# Designing a minibinder against a PqqD family protein

The target is a PqqD family protein from Bacillaceae. Its binding site combines a set of strands, one offering its backbone for pairing, with a largely hydrophobic patch on the neighbouring helices and an acidic turn.

Target sequence: MTKFVKTKEYEASQFDDEWVILNTDQFTATKVNEVGGFCWGLLDNEHTVDSIAEEVKQHFEIVEDTESFKHDIDQFLKELHRYGLVTNVS

Starting minibinder, 92 residues: MITIIPKGPNGFEPYIITAKLPLEESVKNGILPSDEFYEKVADMVFDDLIEMDKLEGRKVTKKRIKEYRKIGKLYARLLKERDKRLIKELNQ

Backbone model:
């Protein structure tokens, strides 16, 4: 079971319902929507795809089961990892 | 280069757009680019953030323009500092 956590090399700016995150090690500029920013914010602490999906369901009051959007969260976390904004821990 | 993750089918999907600029060739040769180059980088990041808003159909407000200008300038400043470090390492 893969756990993710936020890296420490970033500068983030939040406004309206979005975030812009600069990776200050690899120099990418990443914009995420409100749901993405919520997910990334949870990663001050270690989380799995499943625990993030449950937090998203609760916070956004999603009536559908987490299985309906869990794969989108997994893909999002993998892209954050690709751009150096999160890392895997075991 | 701007990378866009397409929306998923459910409307509650996270969304990500990422830009990355290639390393300037002069830095590989130990030469720091001009201040004008970094101003151009700041403008390119600003333009990309604006284009992201337009692609999403989001209204580009004065508040968003001001924030994106600030982000573009910060990105360029941090990139210049990275380039200075790389050049220092090459000269050692």
């Amino acid at each position: 079971m893969t756990k993710f956590v936020k890296t420490k090399e970033y500068e983030a700016s939040q406004f309206d319902d979005e975030w812009v995150i600069l990776n200050t090690d690899q120099f990418t500029a990443t914009k995420v929507n409100e749901v993405g920013g919520f997910c990334w914010g949870l990663l001050d602490n270690e989380h799995t795809v499943d625990s993030i999906a449950e937090e998203v369901k609760q916070h956004f009051e999603i009536v559908e089961d987490t299985e309906s959007f869990k794969h989108d969260i997994d893909q999002f976390l993998k892209e954050l990892h690709r751009y150096g904004l999160v890392t895997n821990v075991s | 280069m701007i990378t866009i993750i397409p929306k998923g089918p459910n409307g509650f999907e996270p969304y990500i757009i990422t830009a990355k600029l290639p390393l300037e060739e002069s830095v590989k040769n130990g030469i720091l680019p001009s201040d004008e180059f970094y101003e151009k980088v700041a403008d390119m990041v600003f333009d990309d953030l604006i284009e992201m808003d337009k692609l999403e159909g989001r209204k580009v407000t004065k508040k968003r323009i001001k924030e994106y200008r600030k982000i573009g300038k910060l990105y360029a400043r941090l990139l210049k500092e990275r380039d200075k470090r790389l050049i220092k390492e090459l000269n050692q």

All structures and binding effects here are computed, and none has been measured. Each candidate is compared with the reference, the best design so far.

## L74I/L78E

On the binder's second helix, L74 rests against target E11 and L22, and L78 against target F27. Does L74I/L78E leave predicted binding better or worse?

Prediction: Worse.

I74 keeps the same partners, but E78 loses F27 and sits near the target's acidic E11. Trading a hydrophobic contact for charge repulsion is a likely cause. The starting design remains the reference.

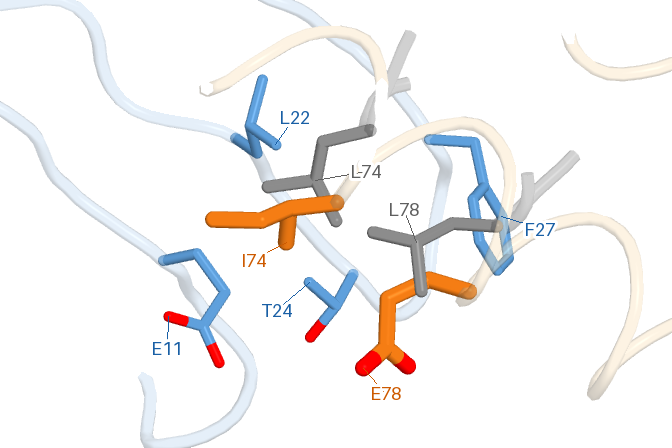
L74I/L78E beside target E11, L22, T24 and F27, with old side chains gray, new ones orange and target residues blue. Throughout, dashed lines are the polar contacts of just the one model drawn; the text goes by what most predictions agree on, which may be fewer bonds.

## A19L/Y75K

A19, on the binder's second strand, pairs its backbone with target A29. Y75, on the second helix, touches target L22 and F27 and hydrogen-bonds to the F27 backbone. Suppose we introduce A19L/Y75K: what happens to binding?

Prediction: Binding decreases.

L19 adds contact with A29, and K75 bonds to the target backbone at N23, Q26 and T28. These gains may not repay removing an aromatic ring and placing a charge against hydrophobic residues. Neither substitution is kept.

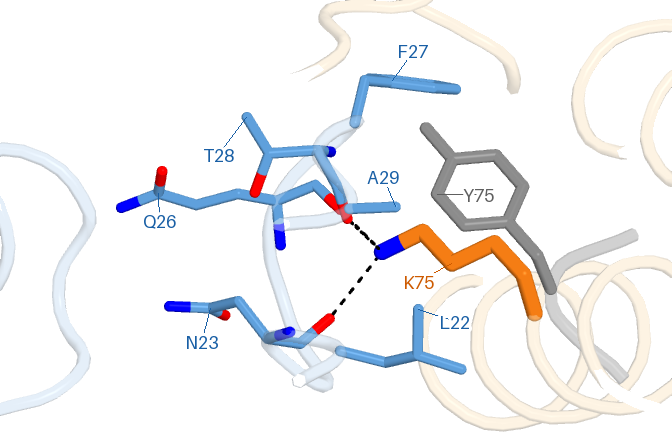
Y75K with target L22, N23 and Q26 through A29.

## L79M/R82M

L79 and R82, on the binder's second helix, both lie against target F27. With L79M/R82M, is binding tightened or loosened?

Prediction: Loosened, by the look of it.

Both methionines still reach F27, so the local contacts do not explain the result. Farther away, the binder's first helix loses contacts with target V20 and K31. The reference stands.

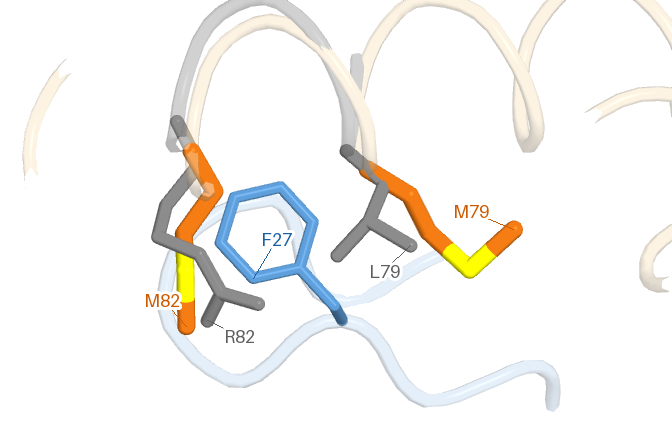
L79M/R82M beside target F27.

## E13P/I17V

Binder loop residue E13 lies against the similarly charged target D72 and makes a backbone hydrogen bond to target N33. I17, on the second strand, pairs with target K31. Assume E13P/I17V is introduced. Is binding expected to drop?

Prediction: No, it stays about level.

V17 preserves the backbone pairing. P13 removes the repulsion but also the bond to N33, and these effects may cancel. The pair is not carried forward.

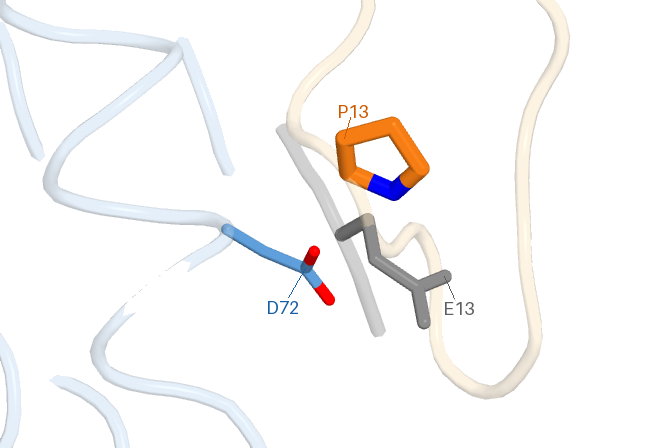
E13P beside target D72.

## E56D/R58V

E56, on the binder's first helix, forms a salt bridge with target K31, while R58 in the following loop bridges to target D17 and E18. What does E56D/R58V do to affinity?

Prediction: It leaves affinity about unchanged.

Neither new residue holds a steady contact. Each old one also sits near a like charge on the target, E56 near E18 and R58 near K31, so their bridges may bring little net benefit. The reference is unchanged.

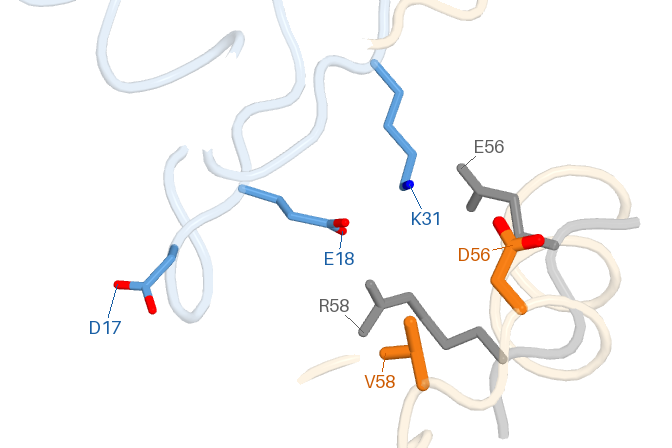
E56D/R58V with target D17, E18 and K31.

## T18L/E67K

T18, on the binder's second strand, touches target T28 and Y83 and hydrogen-bonds to T30. E67, on the second helix, bonds to target S13 and leans on F15. Does T18L/E67K bind better or worse than the reference?

Prediction: Better.

L18 keeps T28 and Y83 but gives up the hydrogen bond. K67 stays on F15 and bonds to the backbone of target Q14. A positive charge may suit the target's nearby acidic turn, D16 to E18, although neither substitution is tested alone. This candidate becomes the reference.

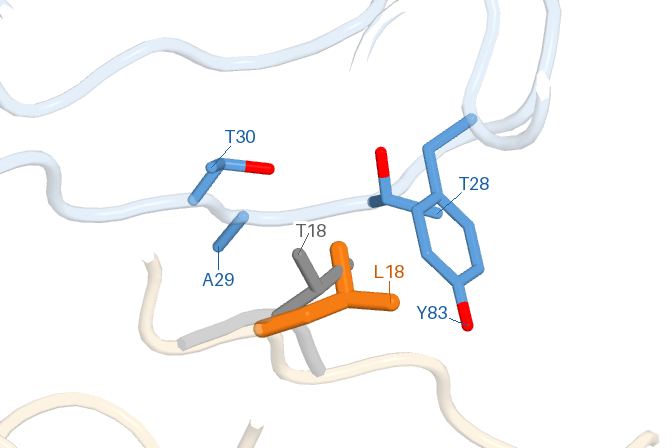
T18L with target T28, A29, T30 and Y83.

## D53Q/R82V

D53, on the binder's first helix, bridges to target K31 near E18, and binder R82 lies against target F27. If we make D53Q/R82V, what happens to binding?

Prediction: Binding decreases sharply.

The binder can no longer be placed reliably, so its new contacts are unknown. Losing a salt bridge and shortening the side chain that reaches F27 could both contribute. The pair is dropped.

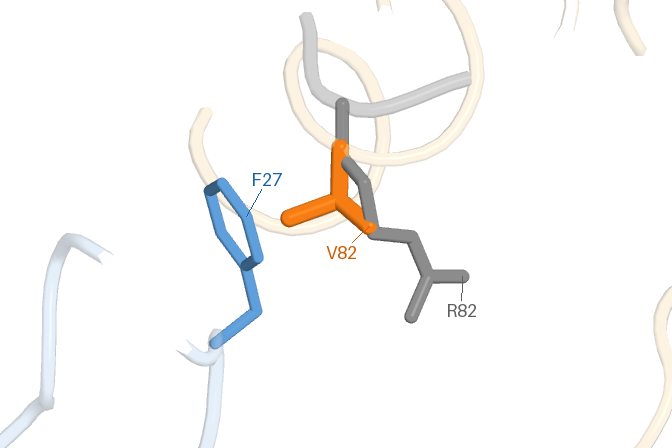
R82V beside target F27, with the variant laid onto the earlier design's pose.

## E56H/K67Y

Binder E56 bridges to target K31, while binder K67 meets target F15 and the Q14 backbone. Does E56H/K67Y tighten or loosen binding?

Prediction: It appears to loosen it.

H56 has no lasting partner. Y67 spreads over target S13, Q14, F15 and V20, but the binder shifts, and its P14 loses target V35 and I73. The bulky ring may gain local contact at the expense of fit elsewhere. The reference stays.

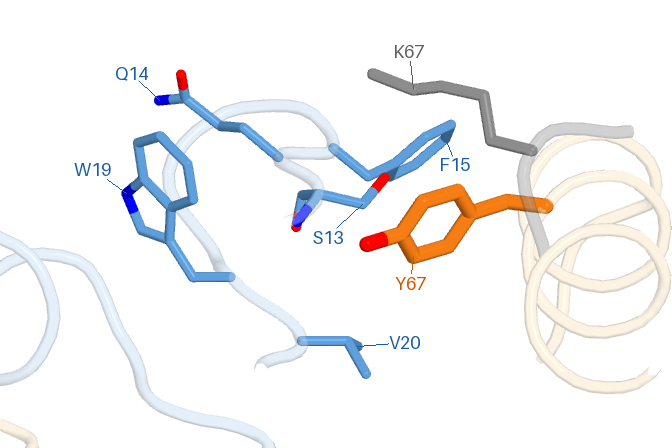
K67Y among target S13, Q14, F15, W19 and V20.

## F12I/E56L

Binder loop residue F12 sits against target F60 and I62, and binder E56 has its salt bridge to target K31. Assume F12I/E56L is introduced. Is binding expected to fall?

Prediction: Yes, it falls.

I12 touches target I62 and F69, while L56 finds no steady partner. The lost bridge is a doubtful explanation, since E56D/R58V tolerates that loss. Isoleucine's shape or an unpartnered hydrophobic leucine could be responsible. Neither is kept.

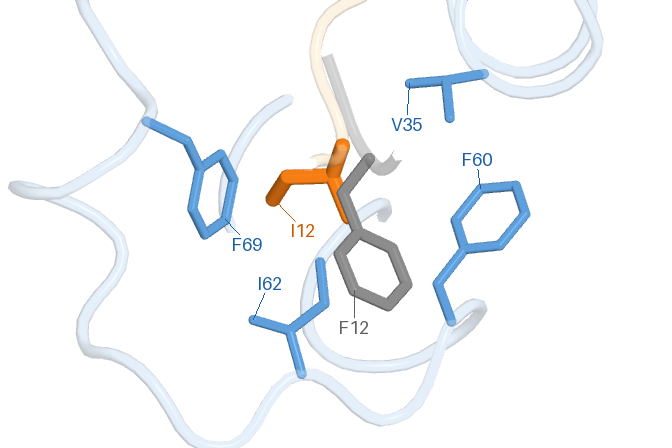
F12I with target V35, F60, I62 and F69.

## F12L/Y68A

Binder F12 again starts against target F60 and I62, and Y68, on the second helix, touches target F15. What does F12L/Y68A do to affinity?

Prediction: It raises affinity greatly.

L12 meets target I62 and F69, and the small A68 still reaches F15. The binder shifts, and its L21 now touches target L22 and F27 and pairs with the F27 backbone. Removing tyrosine's bulk may let the strand pairing extend, though the two substitutions cannot be credited separately. Both enter the reference.

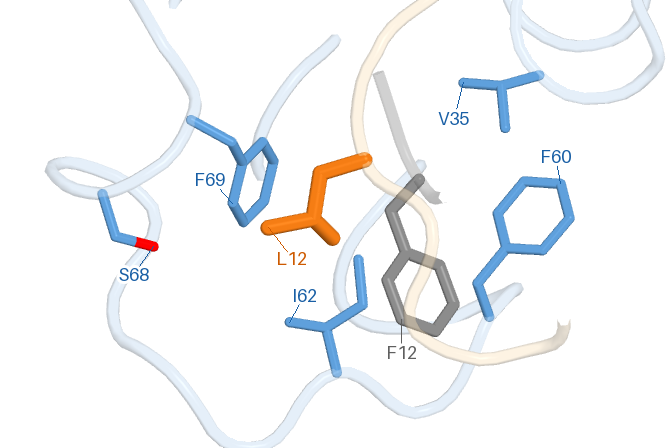
F12L with target V35, F60, I62, S68 and F69.

## M52N/R82L

M52, on the binder's first helix, lies along target K31, and binder R82 along target F27. Does M52N/R82L leave binding better or worse?

Prediction: Much worse.

N52 adds a hydrogen bond to K31 and L82 retains F27, but contacts with target T28, V20 and the F15 backbone disappear elsewhere. Methionine, valine and leucine at position 82 all accompany predicted losses, suggesting that arginine's charge or reach matters, although each comes with another substitution. The reference holds.

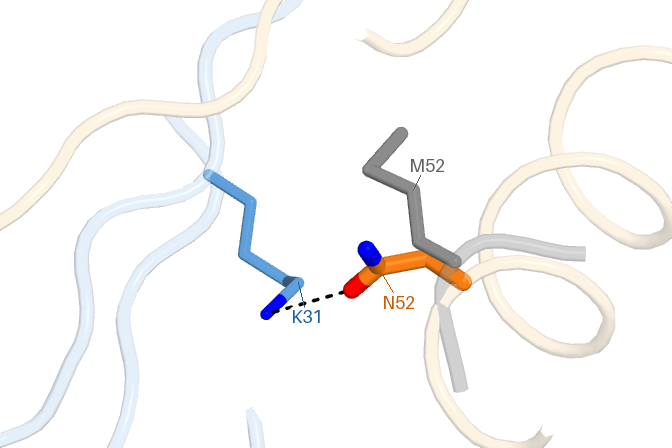
M52N beside target K31.

## Y15S/I71Y

Binder loop residue Y15 only grazes target K31, V32, N33 and F76. I71, on the second helix, nestles against target S13, F15 and V20. What happens to binding if we introduce Y15S/I71Y?

Prediction: Binding decreases steeply.

No dependable arrangement of the complex emerges, so any explanation is tentative. Tyrosine may be too large for position 71, or serine may leave the loop less well supported. Both are discarded.

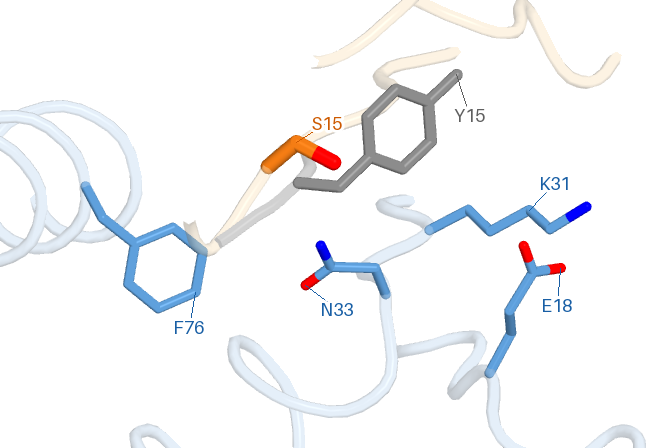
Y15S with target E18, K31, N33 and F76.

## E13G/L18T

In this reference, binder E13 makes just a backbone hydrogen bond to target N33, and binder L18 scarcely reaches target A29 and T30. With E13G/L18T, is binding tightened or loosened?

Prediction: Tightened, it seems.

G13 keeps the N33 bond, and the restored T18 regains target T28, Y83 and the hydrogen bond to T30. As the binder shifts, its P14 gains target I73 and its I16 gains V32 and L80. Glycine's flexibility may help the loop settle. Since swaps in both directions at position 18 accompany predicted gains, the preference there may depend on context. This candidate becomes the reference.

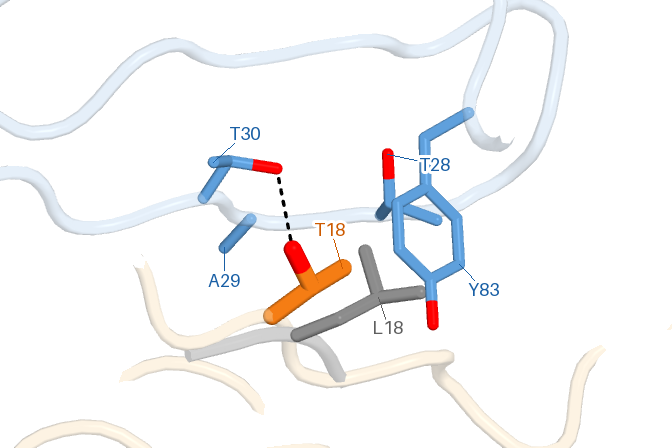
L18T with target T28, A29, T30 and Y83.

## R58G/K67N

Binder R58 now bridges to target D16, D17 and E18, and binder K67 rests on target F15. Assume R58G/K67N is introduced. Is binding expected to drop?

Prediction: Yes, by a large margin.

G58 loses the bridges, while N67 keeps F15 and bonds to D16. Removing both positive charges beside the acidic turn is a plausible cause. R58V is tolerated in an earlier setting, however, so the changed pose or glycine's flexibility may also matter. The reference is retained.

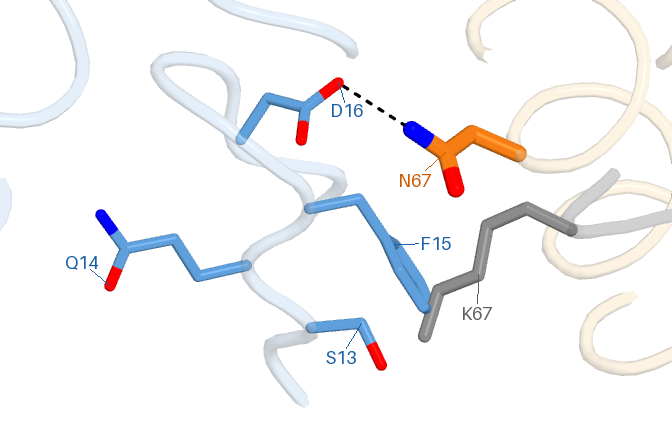
K67N with target S13, Q14, F15 and D16.

## K20Y/L21V

K20, ending the binder's second strand, touches target T28 and bonds to the Q26 backbone. Binder L21 lies against target F27 and pairs with its backbone. What does K20Y/L21V do to affinity?

Prediction: It lowers affinity greatly.

Y20 keeps T28 but loses the Q26 bond, and V21 only brushes F27, without the backbone pairing. Binder L23 also loses F27. This end of the paired strand appears to peel away, which likely explains the loss. Neither substitution is kept.

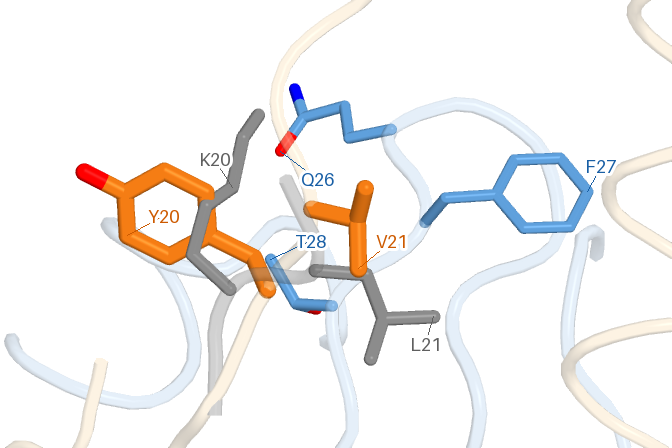
K20Y/L21V with target Q26, F27 and T28.

## G8S/K67E

Binder loop residue G8 has no regular target partner, and binder K67 touches target F15. Does G8S/K67E bind better or worse than the reference?

Prediction: Neither; binding looks about equal.

S8 hydrogen-bonds to target D72. E67 keeps F15 and bonds to the backbone of target D16 despite their like charges, while binder K63 gains a bridge to D16. These additions may offset the repulsion, and a positive charge at 67 appears not to be essential. The reference keeps G8 and K67.

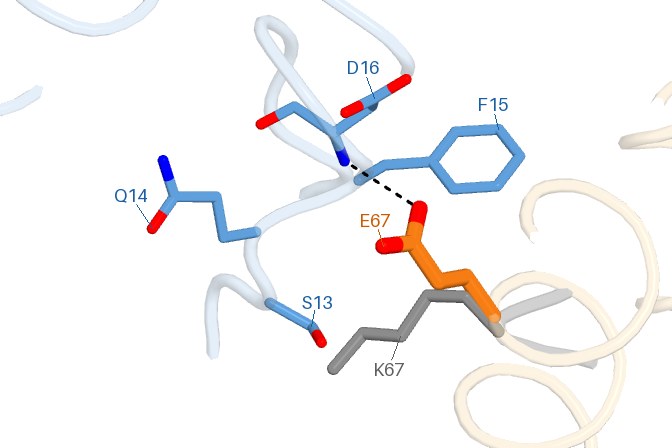
K67E with target S13, Q14, F15 and D16.

## L49F/K67T

L49, on the binder's first helix, touches target V20, and binder K67 rests on target F15. Suppose we introduce L49F/K67T: what happens to binding?

Prediction: Binding decreases sharply.

F49 reaches target V20, A29 and K31, and T67 keeps F15. Yet binder K20 and L21 lose their bonds to the target backbone at Q26 and F27. The larger ring may wedge the end of the strand away, though threonine's share is unknown. The pair is dropped.

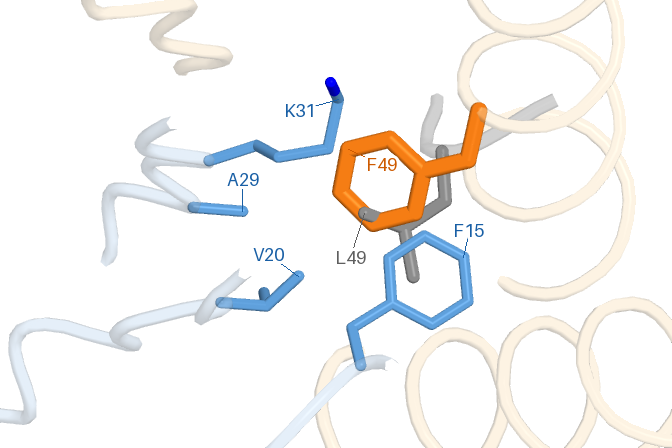
L49F with target F15, V20, A29 and K31.

## The final design and what the target wants

The best design is the reference reached with E13G/L18T. It differs from the start by F12L/E13G/E67K/Y68A, has a confidently modelled interface and is predicted to bind far better than the start.

Final sequence: MITIIPKGPNGLGPYIITAKLPLEESVKNGILPSDEFYEKVADMVFDDLIEMDKLEGRKVTKKRIKKARKIGKLYARLLKERDKRLIKELNQ

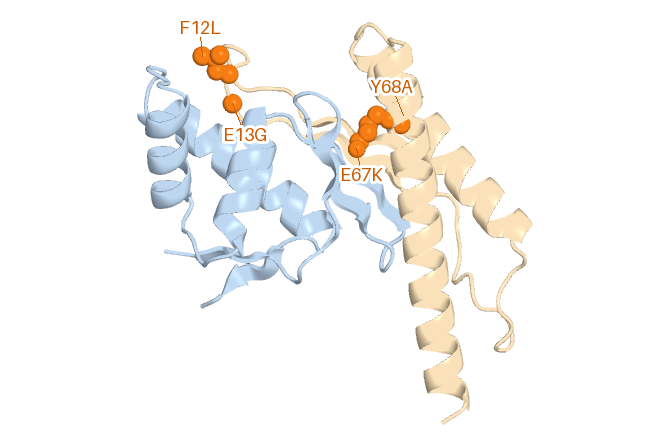
The whole final complex, with the target pale blue, the binder pale orange and the side chains that differ from the start as orange spheres.

The predictions favor a binder whose residues 15 to 21 pair with the target backbone from N33 to F27. Beside that pairing, nonpolar L12, P14 and I16 cover the target's hydrophobic patch, with glycine at 13 and, in the final pose, a hydrogen-bonding threonine at 18.

On the binder's helices, they favor a small side chain at 68 and medium-sized hydrophobic ones at 49 and 71, facing target F15 and V20. Binder L74, Y75, L78 and L79 cover target L22 and F27, and R82 both touches F27 and bridges to target D25. Binder R58 and R64 supply positive charge to the acidic turn, while M52 and E56 meet target K31.

They disfavor aromatic bulk at 49, 67, 68 and 71, an acid at 78, replacing R82 with a hydrophobic residue, and changes that undo the backbone bonds at 20 and 21. Because every candidate carries two substitutions, each of these single-position preferences remains an inference.